# Designing a nanobody against an actinomycete thioredoxin

The target, thioredoxin from Actinomycetes: MATTELTADTIQKTITENDIVLVDFWADWCGPCKRFGPIFEQSSESHPDVVHAKVDTEAEQQLAAELQITSIPTLMAFREGILVFNQAGALPAPALEQVVDAVKALDMDDVRAQIAAAGAAQS

The starting nanobody, numbered sequentially along its chain: QVQLVESGGGLVQPRGSLRLSCAASGFTKPPLSMSWYRQAPGKEREMVSTIYSAGGDTNYSDSVKGRFTISRDNAKNTVYLHMNSLKPEDTAVYYCNAHFVVLNPWGQGTQVTVSS

Predicted structure:
């Protein structure tokens, strides 16, 4: 009950309608994904205020390609609709906890300013 | 502004050893993890190893497991990659990558060449 499945049709609504969304990109054939799955599930039970979502990259191949998922598992975190964390690999439980804490501690006005400044420098 | 500076690359004989360093600076909070990636000519950049700040856990790609060791010195904000039993297929540019929230900076890379 703590995690929910996302598809290409539902992912944007979930990200925009919830404050913090973590997304685990996975597949059945992926051994490290099987190690991360229980860690992600446990995090979802410890953090009911954070949406924990999963995307089956075999079922959602085009979505995974559009998001440039090149290895699995990959963890993405969104806050207020903004991608604020993206790391490939099966995070150990203490590392996942640190990610949740860091995302919760963000000052989103600073984040938006930082993104605006980076975009201006690159244009 | 975060800076990552790799050093320690060079030319080495097969079965030799080399230690890479990645010195990180320009941040007020430490990164959540530090990773080494590598890219050989004509190939995709691939993860080599990651060390996590929380818990001190490490992760390795299958191709380097048992031969490479990642470690860190928190006082110096430096991450090391100890490479042993080097093979010609380890020849690549090695990049340091830091995982902060929002920011994911890369170093400019250091060349490792294992002669055949």

Every structure and binding effect we discuss comes from computation rather than measurement.

## 1. D57G/V101I

Our first candidate, D57G/V101I, is predicted to destabilize the complex. In CDR2, glycine gives up the packing of D57 against target P92. In CDR3, isoleucine keeps target A102 and L106 and adds F85 and V103, but binder L32 loses A102. The losses may outweigh the gains, and we keep the starting design as incumbent.

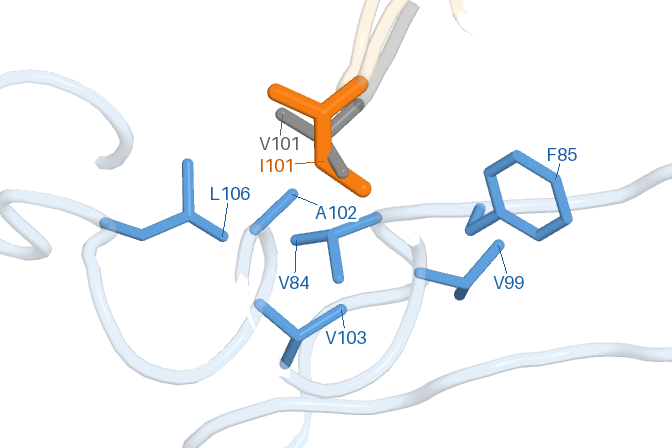
V101I near target F85, A102, V103 and L106, with the old side chain gray, the new one orange and target residues blue. The close-ups each come from a single predicted structure, whose polar contacts are dashed; the text follows the consensus of the predictions, so the two can differ.

## 2. S33T/A54P

S33T/A54P is expected to hurt badly. In the incumbent, S33 of CDR1 hydrogen-bonds to target Q87, while A54 of CDR2 touches P94 and makes a backbone hydrogen bond to Q98. Proline lacks an amide hydrogen and constrains the loop, which could matter, but this candidate cannot be placed reliably.

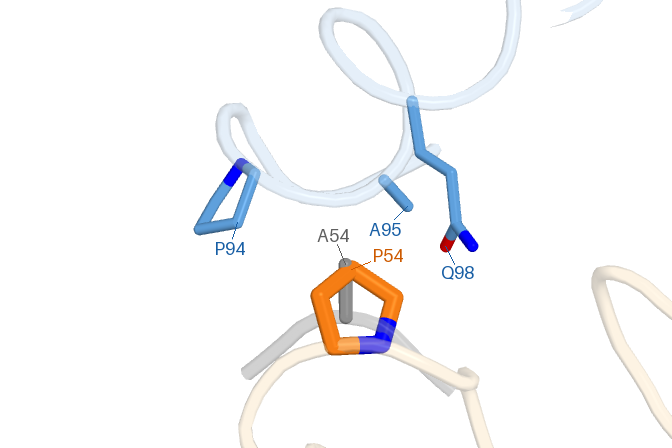
A54P with target P94, A95 and Q98.

## 3. Y52N/H99N

Y52N/H99N underperforms severely in silico. Binder Y52 lies against target L91, P92 and A95, and H99 against Q87. The new binding mode is uncertain, though a small, polar asparagine seems a poor substitute for a ring covering a nonpolar patch.

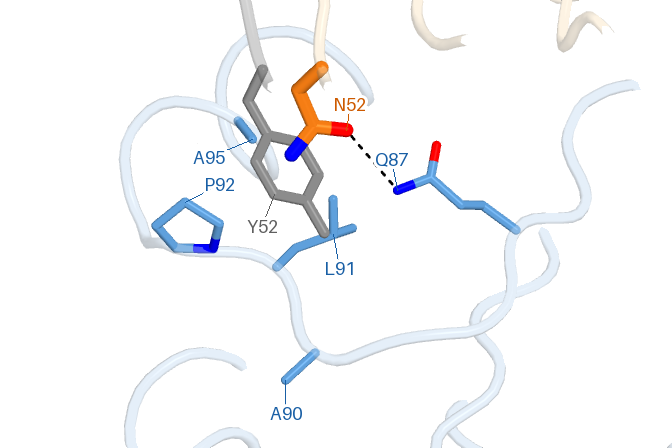
Y52N beside target L91, P92 and A95.

## 4. H99V/L103S

With H99V/L103S, the prediction is essentially unchanged. Valine keeps target Q87 and adds F85, a natural partner for a hydrophobic side chain. Serine drops a faint contact with target Q114, and binder L32 loses target V99 and A102. These effects may cancel, and the incumbent stays.

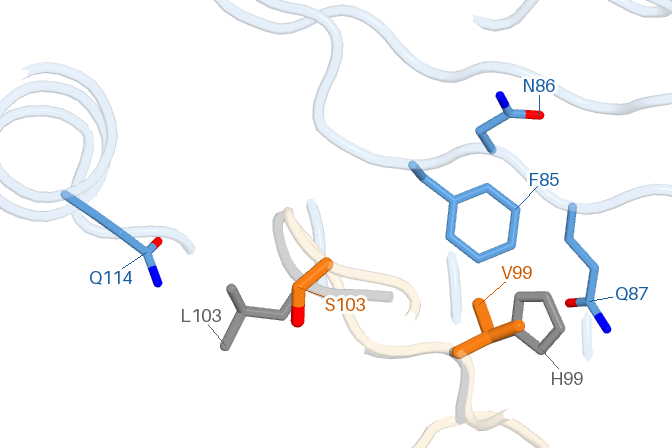
H99V/L103S with target F85, Q87 and Q114.

## 5. L32T/Y52W

L32T/Y52W is predicted to destabilize the complex substantially. Threonine retains leucine's contacts with target F85, Q98 and V99 but loses A102. Tryptophan covers the same residues as tyrosine, and binder V101 gains target V84. Such modest shifts hardly explain so large a drop.

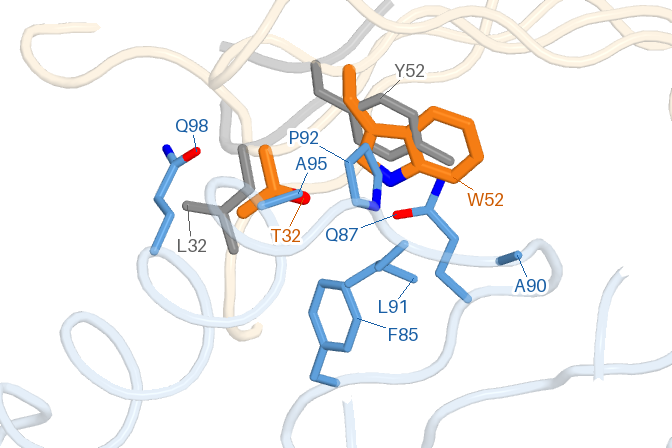
L32T/Y52W among target F85, L91, P92, A95 and Q98.

## 6. Y52H/V101W

We expect Y52H/V101W to hurt considerably. The model offers no trustworthy arrangement, so we reason from the incumbent. Histidine would put a smaller, more polar ring on target L91 and P92, and tryptophan may be too large for valine's place beside A102 and L106.

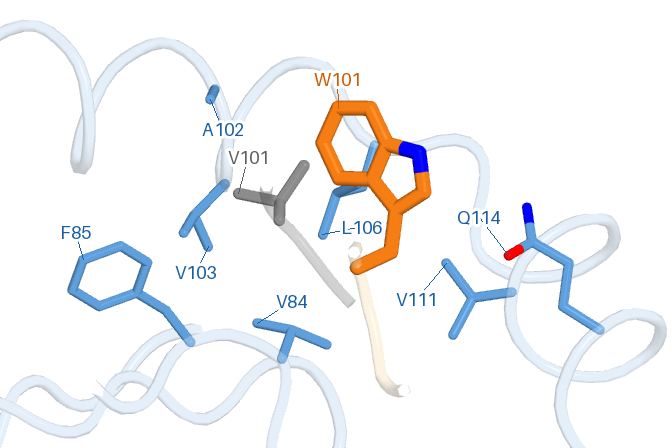
V101W near target F85, A102 and L106.

## 7. L32W/Y52E

In silico, L32W/Y52E underperforms by a wide margin, with no dependable placement. Tryptophan could crowd the spot where leucine meets target F85 and V99. Glutamate would bring a charge onto the nonpolar patch that tyrosine covers.

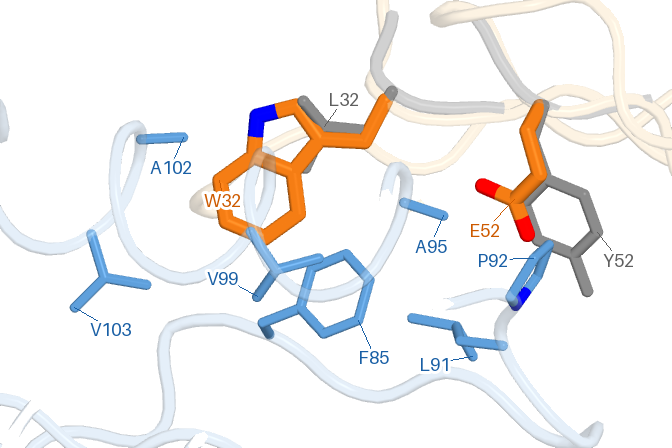
L32W/Y52E laid onto the earlier design's pose, with target F85, L91, P92 and V99.

## 8. A54W/V101F

A54W/V101F is also expected to hurt greatly. Large rings replace compact side chains, one against target P94 and Q98, the other against A102 and L106. Crowding is plausible, but the predicted structure is too uncertain to show it.

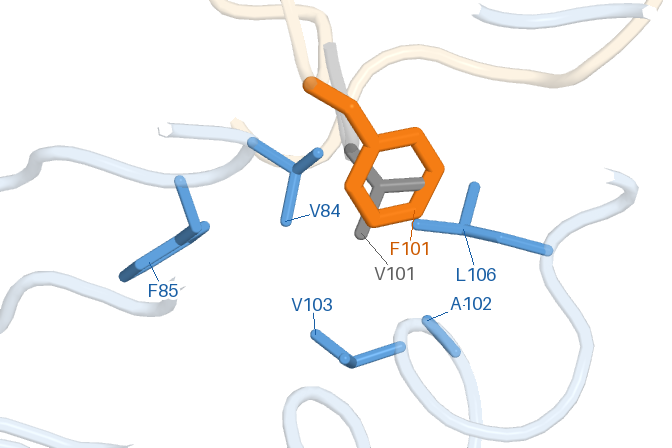
V101F beside target F85, A102, V103 and L106.

## 9. D57R/V102Y

For D57R/V102Y, we see a large predicted destabilization and no reliable geometry. Arginine reverses the charge beside target P92. Binder V102 ordinarily hydrogen-bonds to target V84, backbone to backbone, and nestles against V84 and V111. Tyrosine's bulk might disturb that pairing.

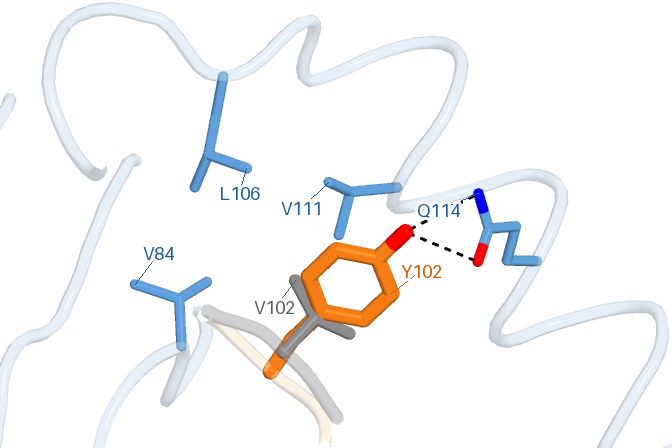
V102Y with target V84, L106 and V111.

## 10. F100Y/V102S

F100Y/V102S underperforms heavily in silico, and its position is unresolved. Binder F100 only grazes target V84 and F85, so the larger loss may be valine's packing. Serine could still make the backbone bond, but offers little nonpolar surface to V84 and V111.

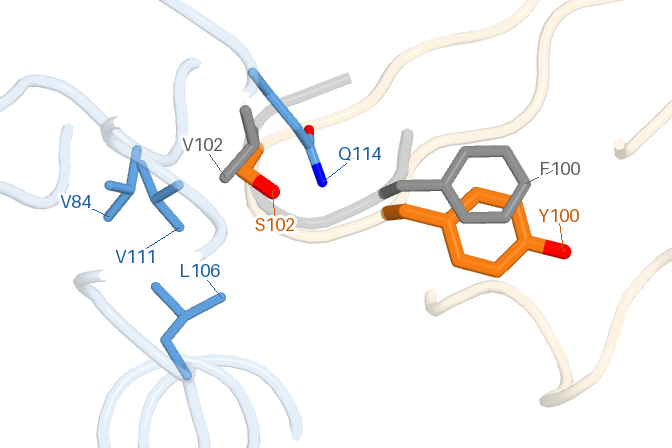
F100Y/V102S near target V84, L106 and V111.

## 11. S53D/L103I

S53D/L103I is predicted to stabilize the complex. Where serine in CDR2 merely brushed target Q98, aspartate packs against it and forms a hydrogen bond, as a carboxylate readily does with a glutamine amide. Isoleucine, like leucine, hardly meets target Q114. The contacts point toward aspartate, though the changes are not separated. Both go forward in the new incumbent.

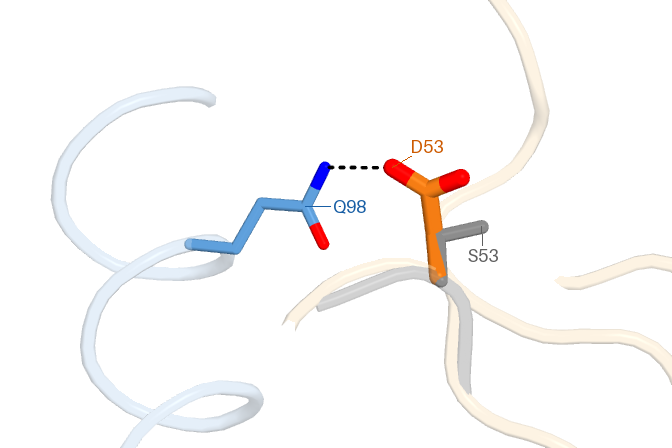
S53D beside target Q98.

## 12. D53G/H99V

D53G/H99V is expected to hurt markedly. Glycine forfeits the hydrogen bond and packing with target Q98. Valine again adds target F85 and binder N104 gains a hydrogen bond to the backbone of target N86, while binder L32 loses target V99. Since H99V appeared in a neutral pair earlier, losing aspartate is the likelier cause.

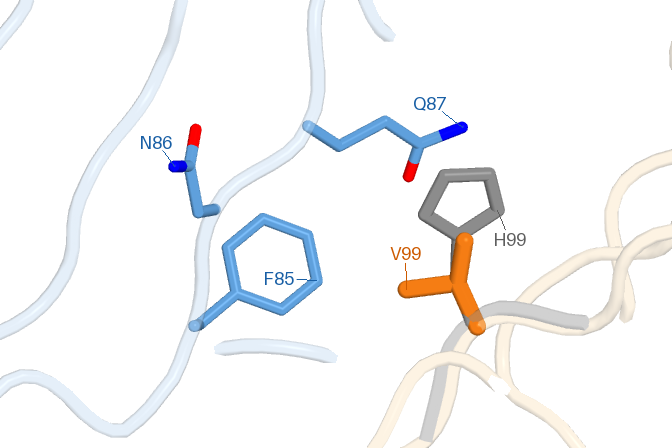
H99V with target F85, N86 and Q87.

## 13. A54S/H99I

A54S/H99I falls far below the incumbent in silico. Serine hydrogen-bonds to the backbone of target P94 and A95, but alanine's backbone bond to Q98 disappears. Isoleucine adds F85 to the Q87 contact. The contacts give no clear explanation, and remind us that new hydrogen bonds need not mean a better design.

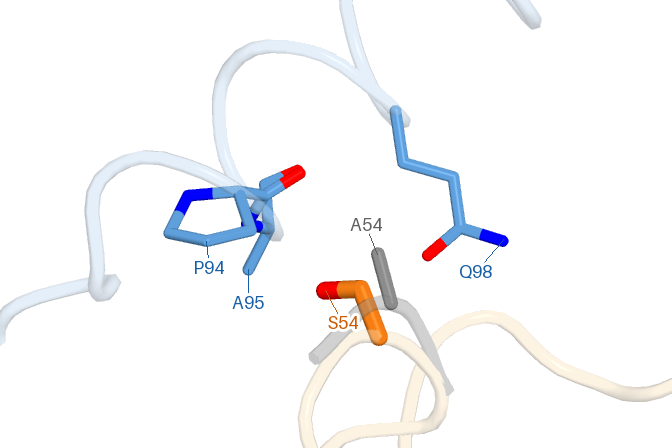
A54S against target P94, A95 and Q98.

## 14. L32N/N59H

The prediction for L32N/N59H is a less stable complex. Asparagine loses target A102 and puts a polar amide against F85 and V99. In CDR2, histidine loses the hydrogen bond from N59 to the backbone of target A90 and finds no lasting replacement. Either could contribute.

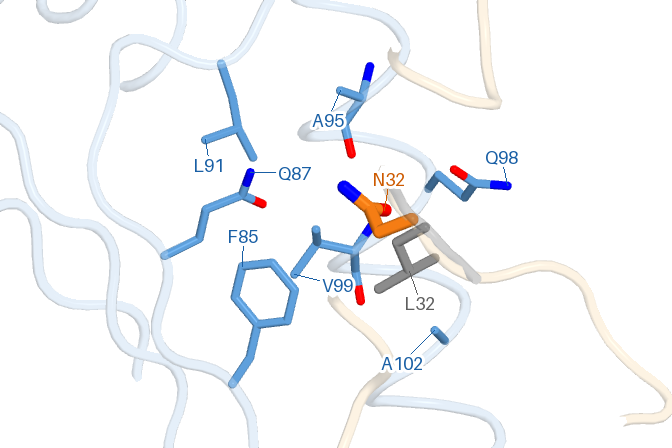
L32N among target F85, Q98, V99 and A102.

## 15. A54Q/I103H

A54Q/I103H should hurt substantially, according to the model. Glutamine keeps the backbone bond to target Q98 but loses P94, and histidine leaves Q114. Binder V102 stops packing against target V84, although binder N104 bonds to the N86 backbone. Poorer packing in both loops may be responsible.

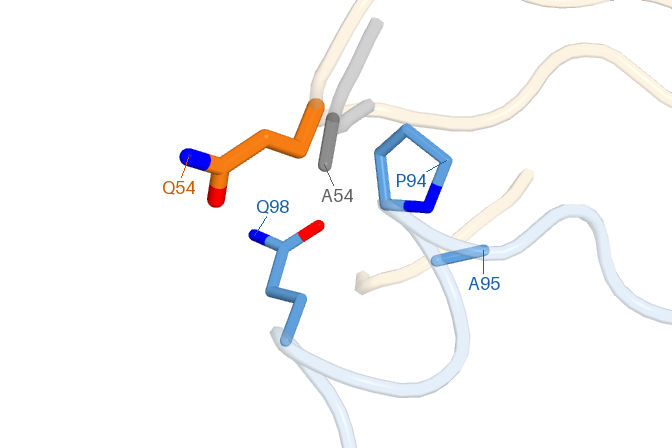
A54Q near target P94, A95 and Q98.

## 16. L32F/S33E

L32F/S33E is predicted to destabilize the complex severely, and no credible binding mode emerges. Both CDR1 residues grow. Phenylalanine may not fit leucine's place by target F85, and glutamate may be too long to reproduce serine's hydrogen bond to Q87.

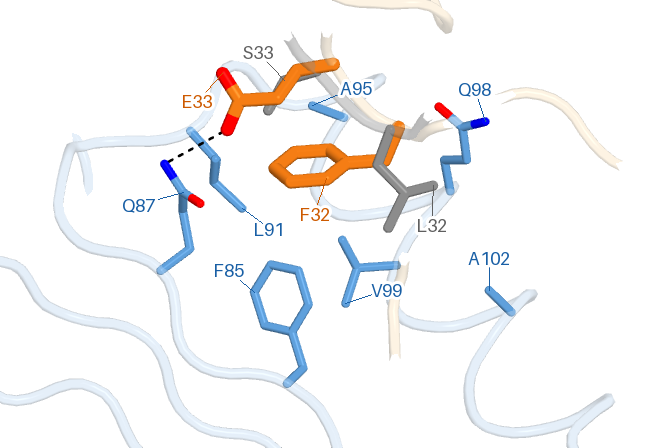
L32F/S33E with target F85, Q87, Q98 and V99.

## 17. D57R/V101L

D57R/V101L underperforms in silico. Arginine touches target P92 just as aspartate does, and leucine adds F85 and V103 to valine's contacts. Binder N104 bonds to the target N86 backbone, while binder L32 loses target V99 and A102. The charge reversal might be costly, but the contacts do not settle it.

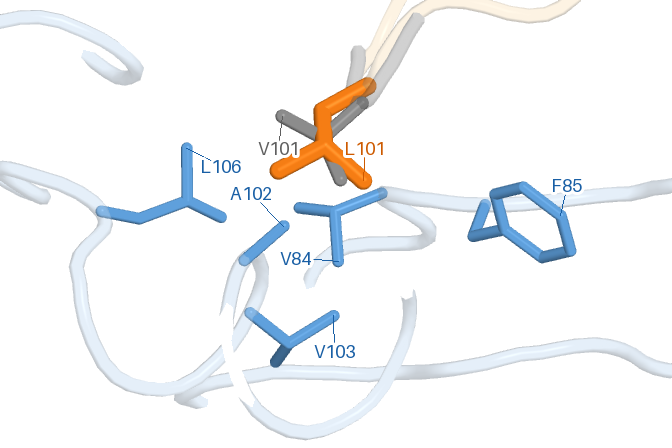
V101L among target F85, A102, V103 and L106.

## 18. H99V/V101L

H99V/V101L is expected to help. Valine adds target F85 to histidine's Q87 contact, and leucine spans F85, A102, V103 and L106. The gain at binder N104 and the losses at L32 match the previous candidate, which differs only in having R57 and H99. Together, the new side chains probably cover the hydrophobic surface around F85 better. We carry both forward.

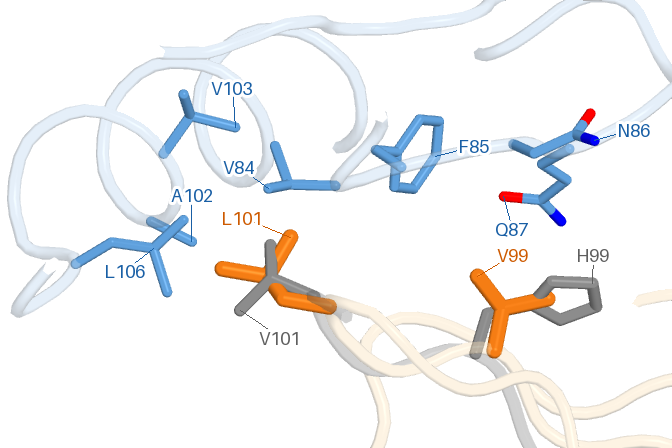
H99V/V101L with target F85, Q87, A102, V103 and L106.

## 19. D57R/L101I

D57R/L101I is predicted to destabilize the complex sharply. Arginine again keeps target P92, while isoleucine trades V103 for V84. Branching nearer the backbone may suit this site less well, but arginine also appears only in losing candidates, so we cannot divide the blame. The incumbent stands.

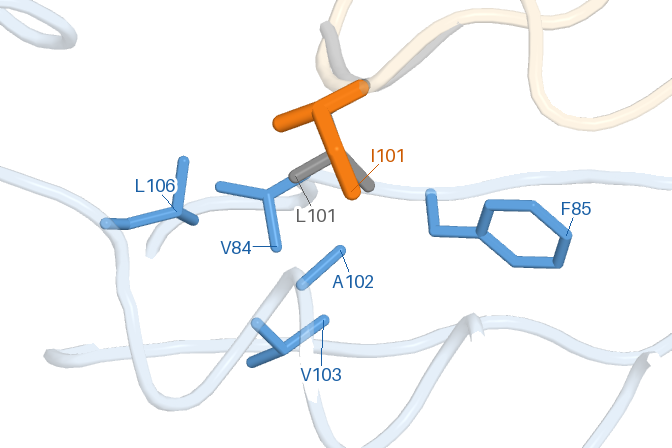
L101I beside target V84, F85, A102, V103 and L106.

## What this target wants from a binder

The best design is candidate 18, carrying S53D/H99V/V101L/L103I. It far outperforms the start in silico, and its interface is predicted with confidence.

Its sequence: QVQLVESGGGLVQPRGSLRLSCAASGFTKPPLSMSWYRQAPGKEREMVSTIYDAGGDTNYSDSVKGRFTISRDNAKNTVYLHMNSLKPEDTAVYYCNAVFLVINPWGQGTQVTVSS

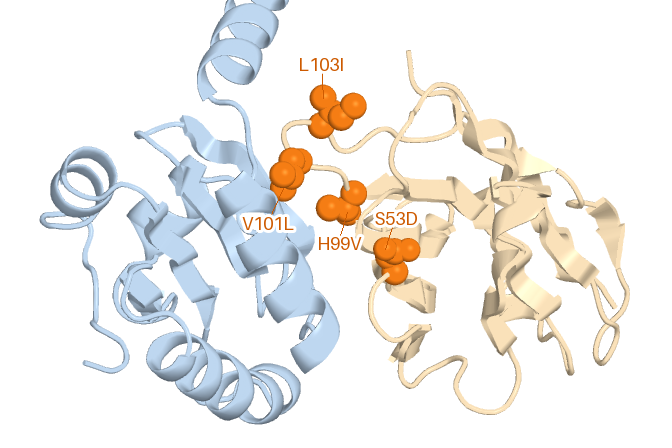
The final complex, with the target pale blue, the binder pale orange and side chains that differ from the start as orange spheres.

The predictions favor medium-sized aliphatic side chains around target F85, supplied by binder L32, V99 and L101, with L101 extending to target A102, V103 and L106. They also favor keeping binder V102, which pairs with the backbone of target V84 and packs against V111.

In CDR2, the preferred arrangement has Y52 over target L91, P92 and A95, a small A54 against P94, and D57 beside P92. Polar anchors complete the interface: binder D53 and the A54 backbone bond to target Q98, binder S33 to Q87, and binder N104 to the N86 backbone.

The predictions argue against aromatic rings at binder positions 32, 54, 101 and 102, polar residues at 32, glycine at 53, arginine at 57, and each tested replacement for Y52. Because every candidate carries a pair of changes, these preferences for single positions remain inferences.